Designing a nanobody against a CopG family transcriptional regulator

The target, a CopG family transcriptional regulator or one domain of it: MNRKIGIVGIIVAERNKNAPLVNQILSEHAEIILARMGIPQKETDTGFISLFVEGNTDRIGSLTGKLGMIKGVTVKSLLISEKEKK

The starting nanobody, numbered sequentially along its chain: QVQLQESGGGLVQAGGSLRLSCAASGSIGSIYEEDWDRQAPGKQRELVATIYSDGSTQYADSVKGRFTISRDNAKNTVYLQMNSLKPEDTAVYYCNALMEVSNGLYLQYWGQGTQVTVSS

In silico complex, binder last:
Amino acid sequence: MNRKIGIVGIIVAERNKNAPLVNQILSEHAEIILARMGIPQKETDTGFISLFVEGNTDRIGSLTGKLGMIKGVTVKSLLISEKEKK
Amino acid sequence: QVQLQESGGGLVQAGGSLRLSCAASGSIGSIYEEDWDRQAPGKQRELVATIYSDGSTQYADSVKGRFTISRDNAKNTVYLQMNSLKPEDTAVYYCNALMEVSNGLYLQYWGQGTQVTVSS
């Protein structure tokens, strides 16, 4: 299994409309999410979410892929491979 | 430092009711949103209900009309009223909260979970 650790950044436009589905996807991937931070910007109805993630590539890809399919949601990640002990 | 503590779980017959509580303690900031999730054995964790700072709510289709999320700000406690319970509602229920820690920055905090078992 390819295990990764890193950061996922999420920009949620039209936050009032999109937050329920974003939250649903985050809950479905809770096992790979170590921490979540956020900054809501009510003036522009926009949310900024930062996640610290650790998990296999398939689960992280599922998270970012599903989020990225939402119109108005932008997702970027910075991931590194965890080295195996010999 | 913030701690969330769920309570109110237990064994109940189908058709019955339970009220779960999630009490927050510690250095509690402004709460932006609170959620209840659940996870049945062998199943993916799913979002059940959300309450936002403006009081608006959202529910999973599977619980809509049966479950109600509410908040008591004076007690820093969120409730999940679960009516017309079904065996399919059997799960560990987790609360979480997105709380302000500095200048509009919010962190997510989780509870440890409480078991709900619905017998047929």

All structures and outcomes here are computed predictions, not measurements.

Problem: The first trial swaps Y to E at position 106, in the nanobody's CDR3 loop. Y106 forms a backbone-to-backbone hydrogen bond with target G38 and rests against target P40. How does the starting design respond?

Solution: Predicted binding is greatly reduced, and the starting design remains the current lead. The variant cannot be placed reliably on the target, so its contacts are unknown. A charged carboxylate is probably a poor substitute for an aromatic ring against proline.

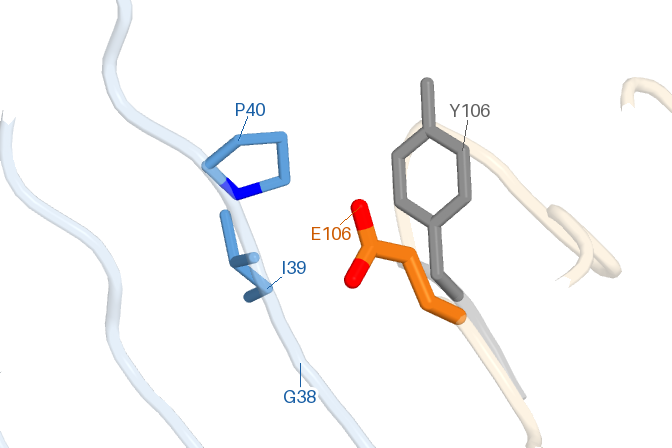
Y to E at position 106 beside target G38, I39 and P40, with the old side chain gray, the new one orange and target residues blue. Only one of the repeated predictions is pictured each time, with dashes for its possible hydrogen bonds; a bond that most other predictions lack is treated as absent in the text.

Problem: In CDR1, Y32 hydrogen bonds to target R15 and lies against target P40. What follows from swapping Y to F at position 32?

Solution: Predicted binding improves, making this the current lead. F32 gives up the hydrogen bond but presses against both R15 and P40, while nanobody L105 loses its contact with target I39. The ring seems to matter more than the hydroxyl, which may cost more to strip of water than its bond repays.

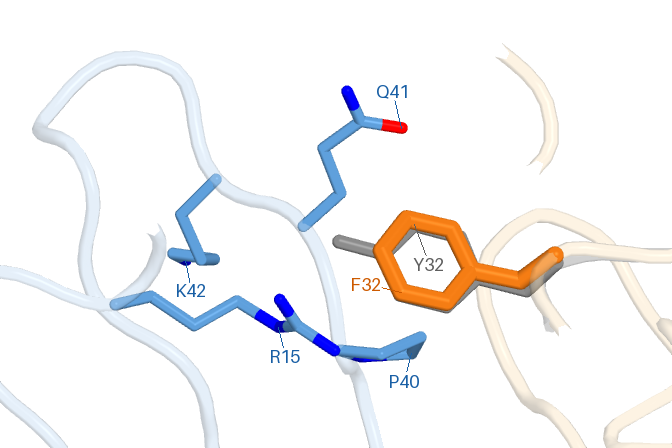
Y to F at position 32, with target R15, P40, Q41 and K42.

Problem: S53, in CDR2, has no consistent contact with the target. What does S to D at position 53 do?

Solution: The swap is predicted to stabilize the complex and joins F32 in the current lead. D53 forms a salt bridge with target K42. The gain likely comes from giving that positive lysine a negative partner at a previously unused position.

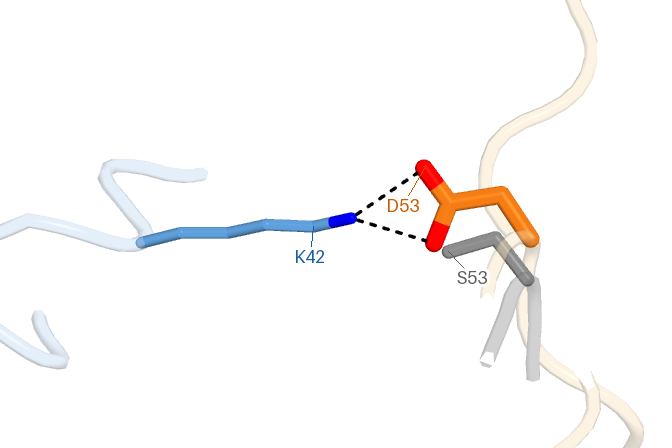
S to D at position 53, with target K42.

Problem: This trial swaps Y to W at position 106, where tyrosine pairs with the backbone of target G38 and leans on P40. How does a larger aromatic fare?

Solution: It is far inferior by the score and is dropped. No dependable arrangement of the complex emerges, so there are no new contacts to read. The bulkier indole may be hard to accommodate beside the target's strand.

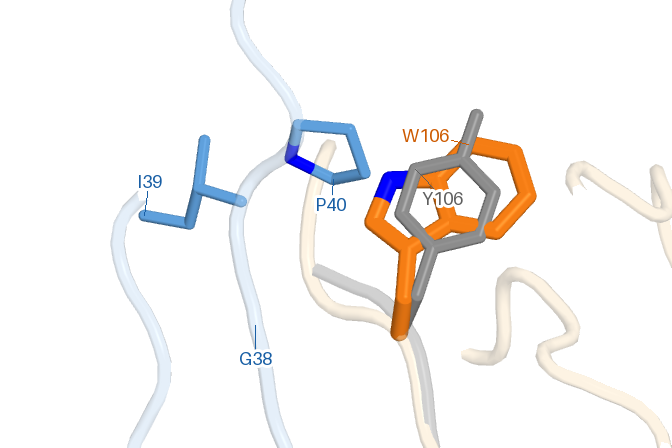
Y to W at position 106, with target G38, I39 and P40.

Problem: L107, in CDR3, only grazes target R36 and M37. What happens with L to N at position 107?

Solution: Predicted binding is reduced, so leucine stays. N107 brushes the same residues just as lightly, and the contacts do not explain the loss. Leucine may suit the nonpolar methionine better, or help hold the loop in shape.

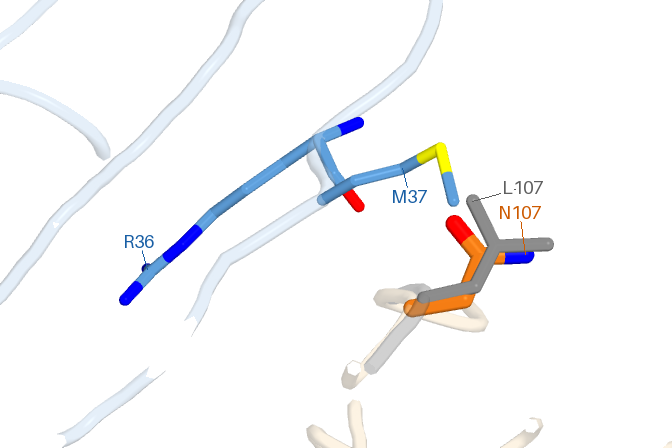
L to N at position 107, with target R36 and M37.

Problem: In the current lead, CDR2 residue Y52 makes only glancing contact with target R15, A19 and N23. What is the effect of Y to N at position 52?

Solution: Predicted binding is essentially unchanged, and the swap is not kept. N52 has no lasting contact with the target. The tyrosine's light touch apparently contributes little in this design.

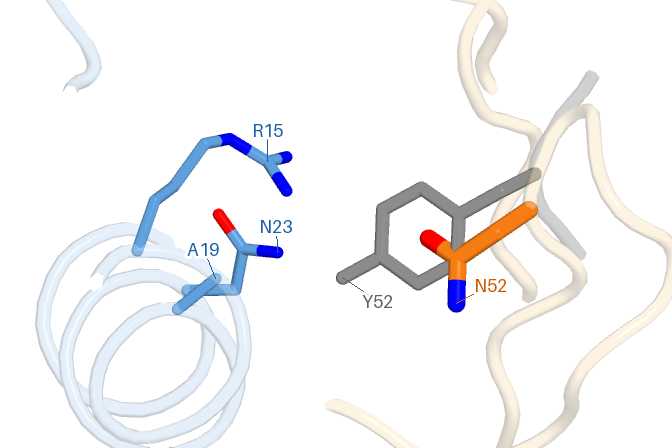
Y to N at position 52, with target R15, A19 and N23.

Problem: Q108, in CDR3, lies against target R36, and their backbones share a hydrogen bond. How does Q to K at position 108 turn out?

Solution: The swap is predicted to destabilize the complex severely and is discarded. K108 keeps both the backbone bond and the packing, but brings a positive charge close to the positive R36. Repulsion probably contributes to the loss.

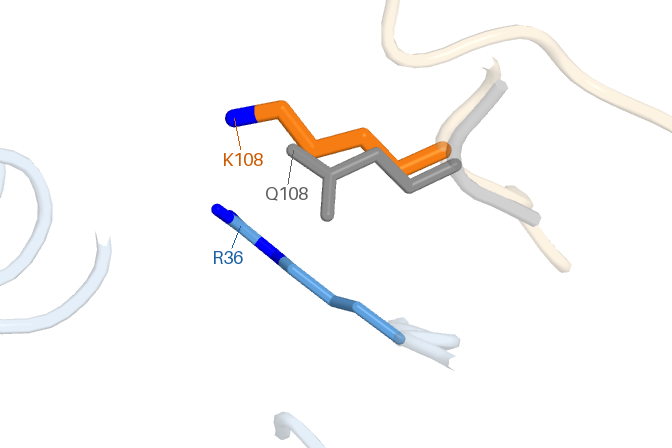
Q to K at position 108, with target R36.

Problem: N103, also in CDR3, makes no regular contact with the target. What comes of N to R at position 103?

Solution: The two designs are about level by the score, so the current lead stands. R103 finds no steady partner either. The position probably faces solvent, where extra length and charge matter little.

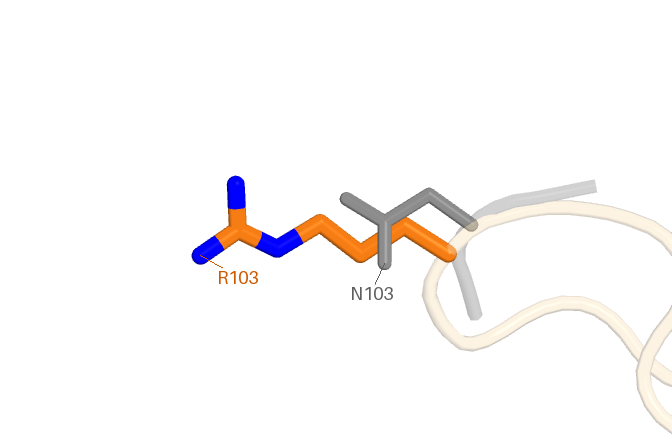
N to R at position 103, with no target residue near enough to draw.

Problem: This trial swaps Y to R at position 52, where the tyrosine skims target R15, A19 and N23. How does the complex respond?

Solution: Predicted binding falls, and tyrosine is retained. R52 places its positive charge near target R15. Since neutral asparagine is tolerated in the same design, repulsion is a likelier cause than the loss of the ring.

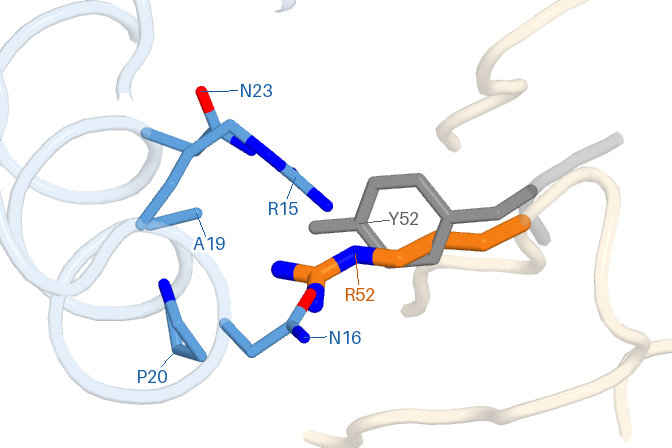
Y to R at position 52, with target R15, N16, A19, P20 and N23.

Problem: L98, in CDR3, just reaches target R36. What does L to M at position 98 change?

Solution: The variant is superior by the score, and M98 joins F32 and D53 in the current lead. Methionine settles against R36. Its longer, unbranched side chain probably closes a gap, meeting the arginine without bringing a charge.

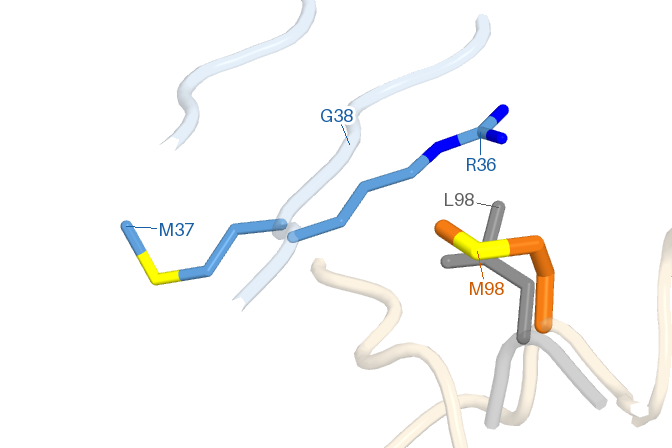
L to M at position 98, with target R36, M37 and G38.

Problem: Q58, in CDR2, sits against P20 on a target helix. What results from Q to Y at position 58?

Solution: Predicted binding hardly moves, so glutamine stays. Y58 rests on P20 as well. The ring appears to reproduce the existing contact without adding anything useful.

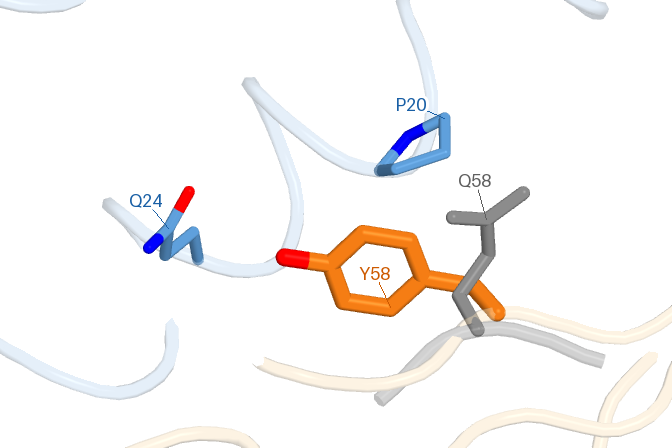
Q to Y at position 58, with target P20 and Q24.

Problem: Y106 still bonds to the backbone of target G38 and covers P40. What does Y to D at position 106 do to the current lead?

Solution: Predicted binding drops sharply, and the swap is rejected. As with glutamate, the model finds no trustworthy placement. A short, charged side chain presumably cannot replace the ring on P40, and the backbone bond may depend on that support.

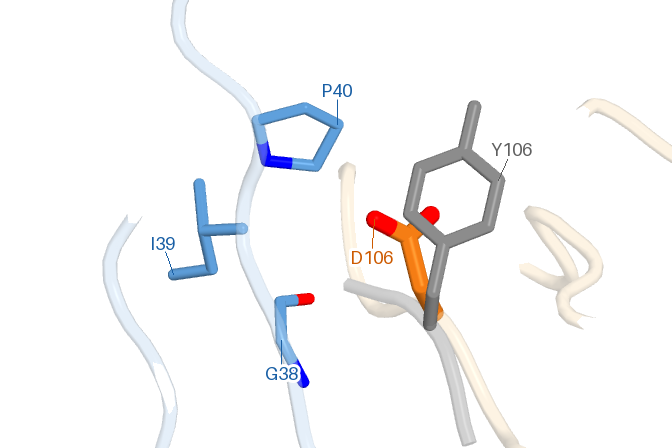
Y to D at position 106, with the variant laid onto the earlier design's pose beside target G38, I39 and P40.

Problem: In the current lead, CDR3 residue L105 nestles against target M37 and I39. How does L to I at position 105 compare?

Solution: The swap has no clear effect on predicted binding and is not carried forward. I105 touches the same residues. This nonpolar patch seems indifferent to where the side chain branches.

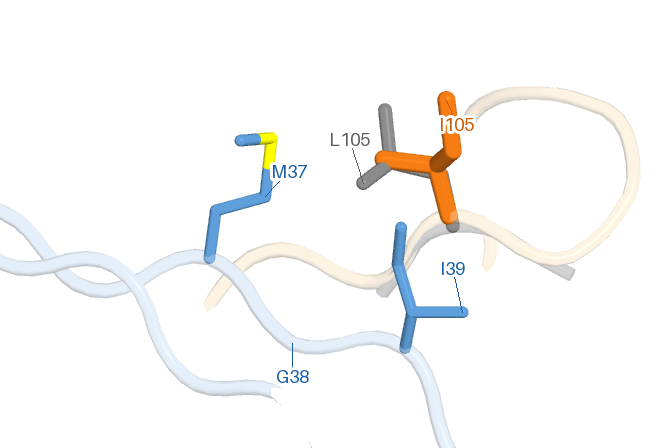
L to I at position 105, with target M37, G38 and I39.

Problem: This trial swaps Q to W at position 108, where glutamine has both packing and a backbone hydrogen bond with target R36. What is the result?

Solution: The variant is far inferior by the score, so Q108 remains. W108 preserves both interactions, but its neighbors shift: nanobody M98 leaves R36 for target P40, and nanobody W110 gains contact with target A35. The indole may crowd M98 out of a useful position. With both neutral tryptophan and charged lysine faring badly, charge cannot be the only constraint here.

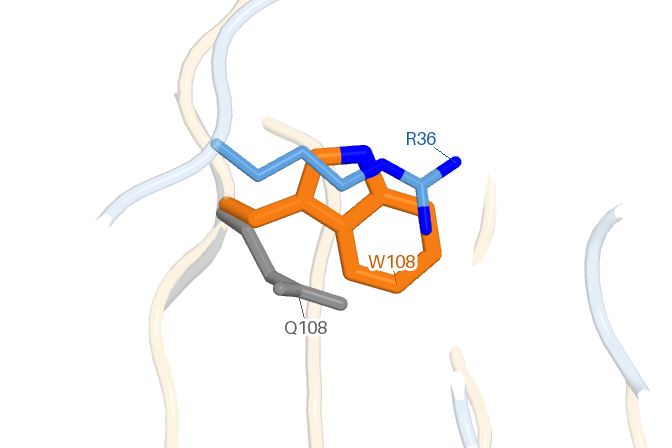
Q to W at position 108, with target R36.

Problem: L105 lies on target M37 and I39. What happens when the side chain is shortened, with L to V at position 105?

Solution: Predicted binding is about the same, and the current lead keeps leucine. V105 still reaches both residues. Together with the isoleucine result, this suggests that the patch accepts several aliphatic shapes.

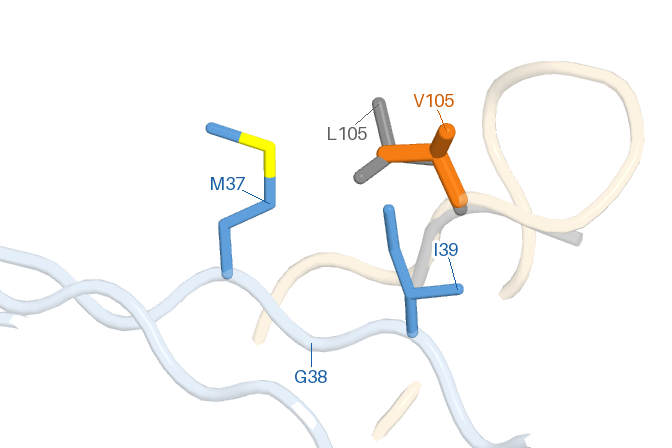
L to V at position 105, with target M37, G38 and I39.

Problem: E33, in CDR1, hydrogen bonds to target N23. What follows from E to Q at position 33?

Solution: Predicted binding is improved, and Q33 enters the current lead alongside F32, D53 and M98. The bond to N23 survives, and nanobody Q58 gains hydrogen bonds to N23 and to the backbone of target P20. An amide can both donate and accept hydrogen bonds and is easier to bury than a carboxylate, which may let this polar cluster fit together better.

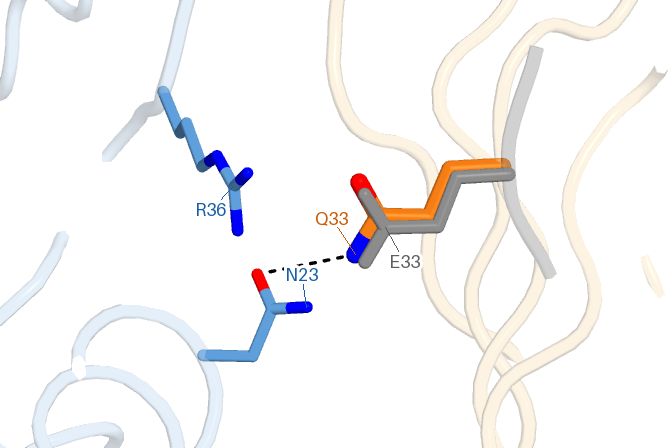
E to Q at position 33, with target N23 and R36.

Problem: The current lead has gained M98 and Q33 since Y to W at position 106 was first tried. Y106 still pairs with target G38 and rests on P40. How does the same swap fare in this setting?

Solution: Once more it is predicted to destabilize the complex greatly, and it is left out. This time W106 is modelled with both the G38 backbone bond and the P40 contact intact, so the contacts do not account for the loss. Tyrosine's particular size and shape may be what the site needs.

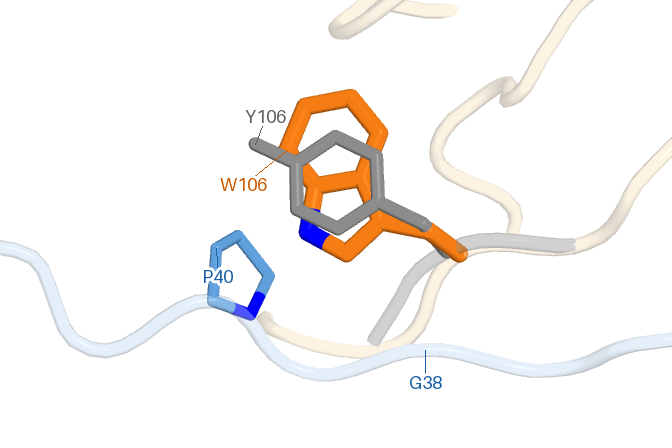
Y to W at position 106, with target G38 and P40.

Problem: In the current lead, Y52 now hydrogen bonds to target N23. What does Y to M at position 52 do?

Solution: Predicted binding is reduced, so tyrosine stays. M52 merely brushes target R15, with no bond to N23. Nanobody Q58 also loses its bond to N23, and nanobody F32 its contact with target K42. Tyrosine seemed dispensable when asparagine replaced it in an earlier design, but here it appears to support the network around N23.

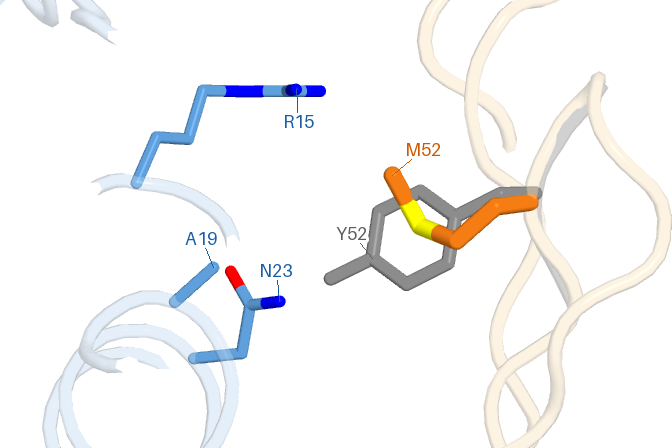
Y to M at position 52, with target R15, A19 and N23.

The best design overall carries Y to F at position 32, E to Q at position 33, S to D at position 53 and L to M at position 98. It is far superior to the start by the score, and its interface is predicted with confidence.

Its sequence: QVQLQESGGGLVQAGGSLRLSCAASGSIGSIFQEDWDRQAPGKQRELVATIYDDGSTQYADSVKGRFTISRDNAKNTVYLQMNSLKPEDTAVYYCNAMMEVSNGLYLQYWGQGTQVTVSS

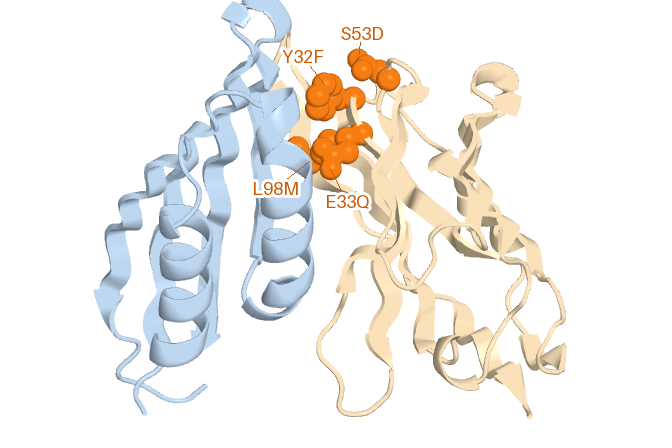
The whole final complex, with the target pale blue, the nanobody pale orange and the side chains that differ from the start as orange spheres.

The predictions favor a binder whose CDR3 pairs with the target strand running from R36 to P40. Nanobody Y106 and Q108 make the backbone hydrogen bonds, and their side chains matter too: every replacement tried brings a large predicted loss. Nonpolar residues cover the rest of the strand, with methionine at 98 on R36 and M37, leucine at 107 on M37, and leucine, isoleucine or valine at 105 on I39. Nearby, the predictions prefer phenylalanine at 32 against target P40 and K42, and aspartate at 53 to pair with K42.

On the helical side, they favor neutral hydrogen-bonding partners for target N23, supplied by nanobody Q33, Y52 and Q58. The framework also takes part, though no trial tests it: D37 bonds to target S27, Q44 to the backbone of E28, R45 rests on A30, and L47 on N23 and Q24.

The predictions argue against positive charge near target R15 or R36, acidic residues at nanobody position 106, tryptophan at 106 or 108, asparagine at 107, and methionine at 52.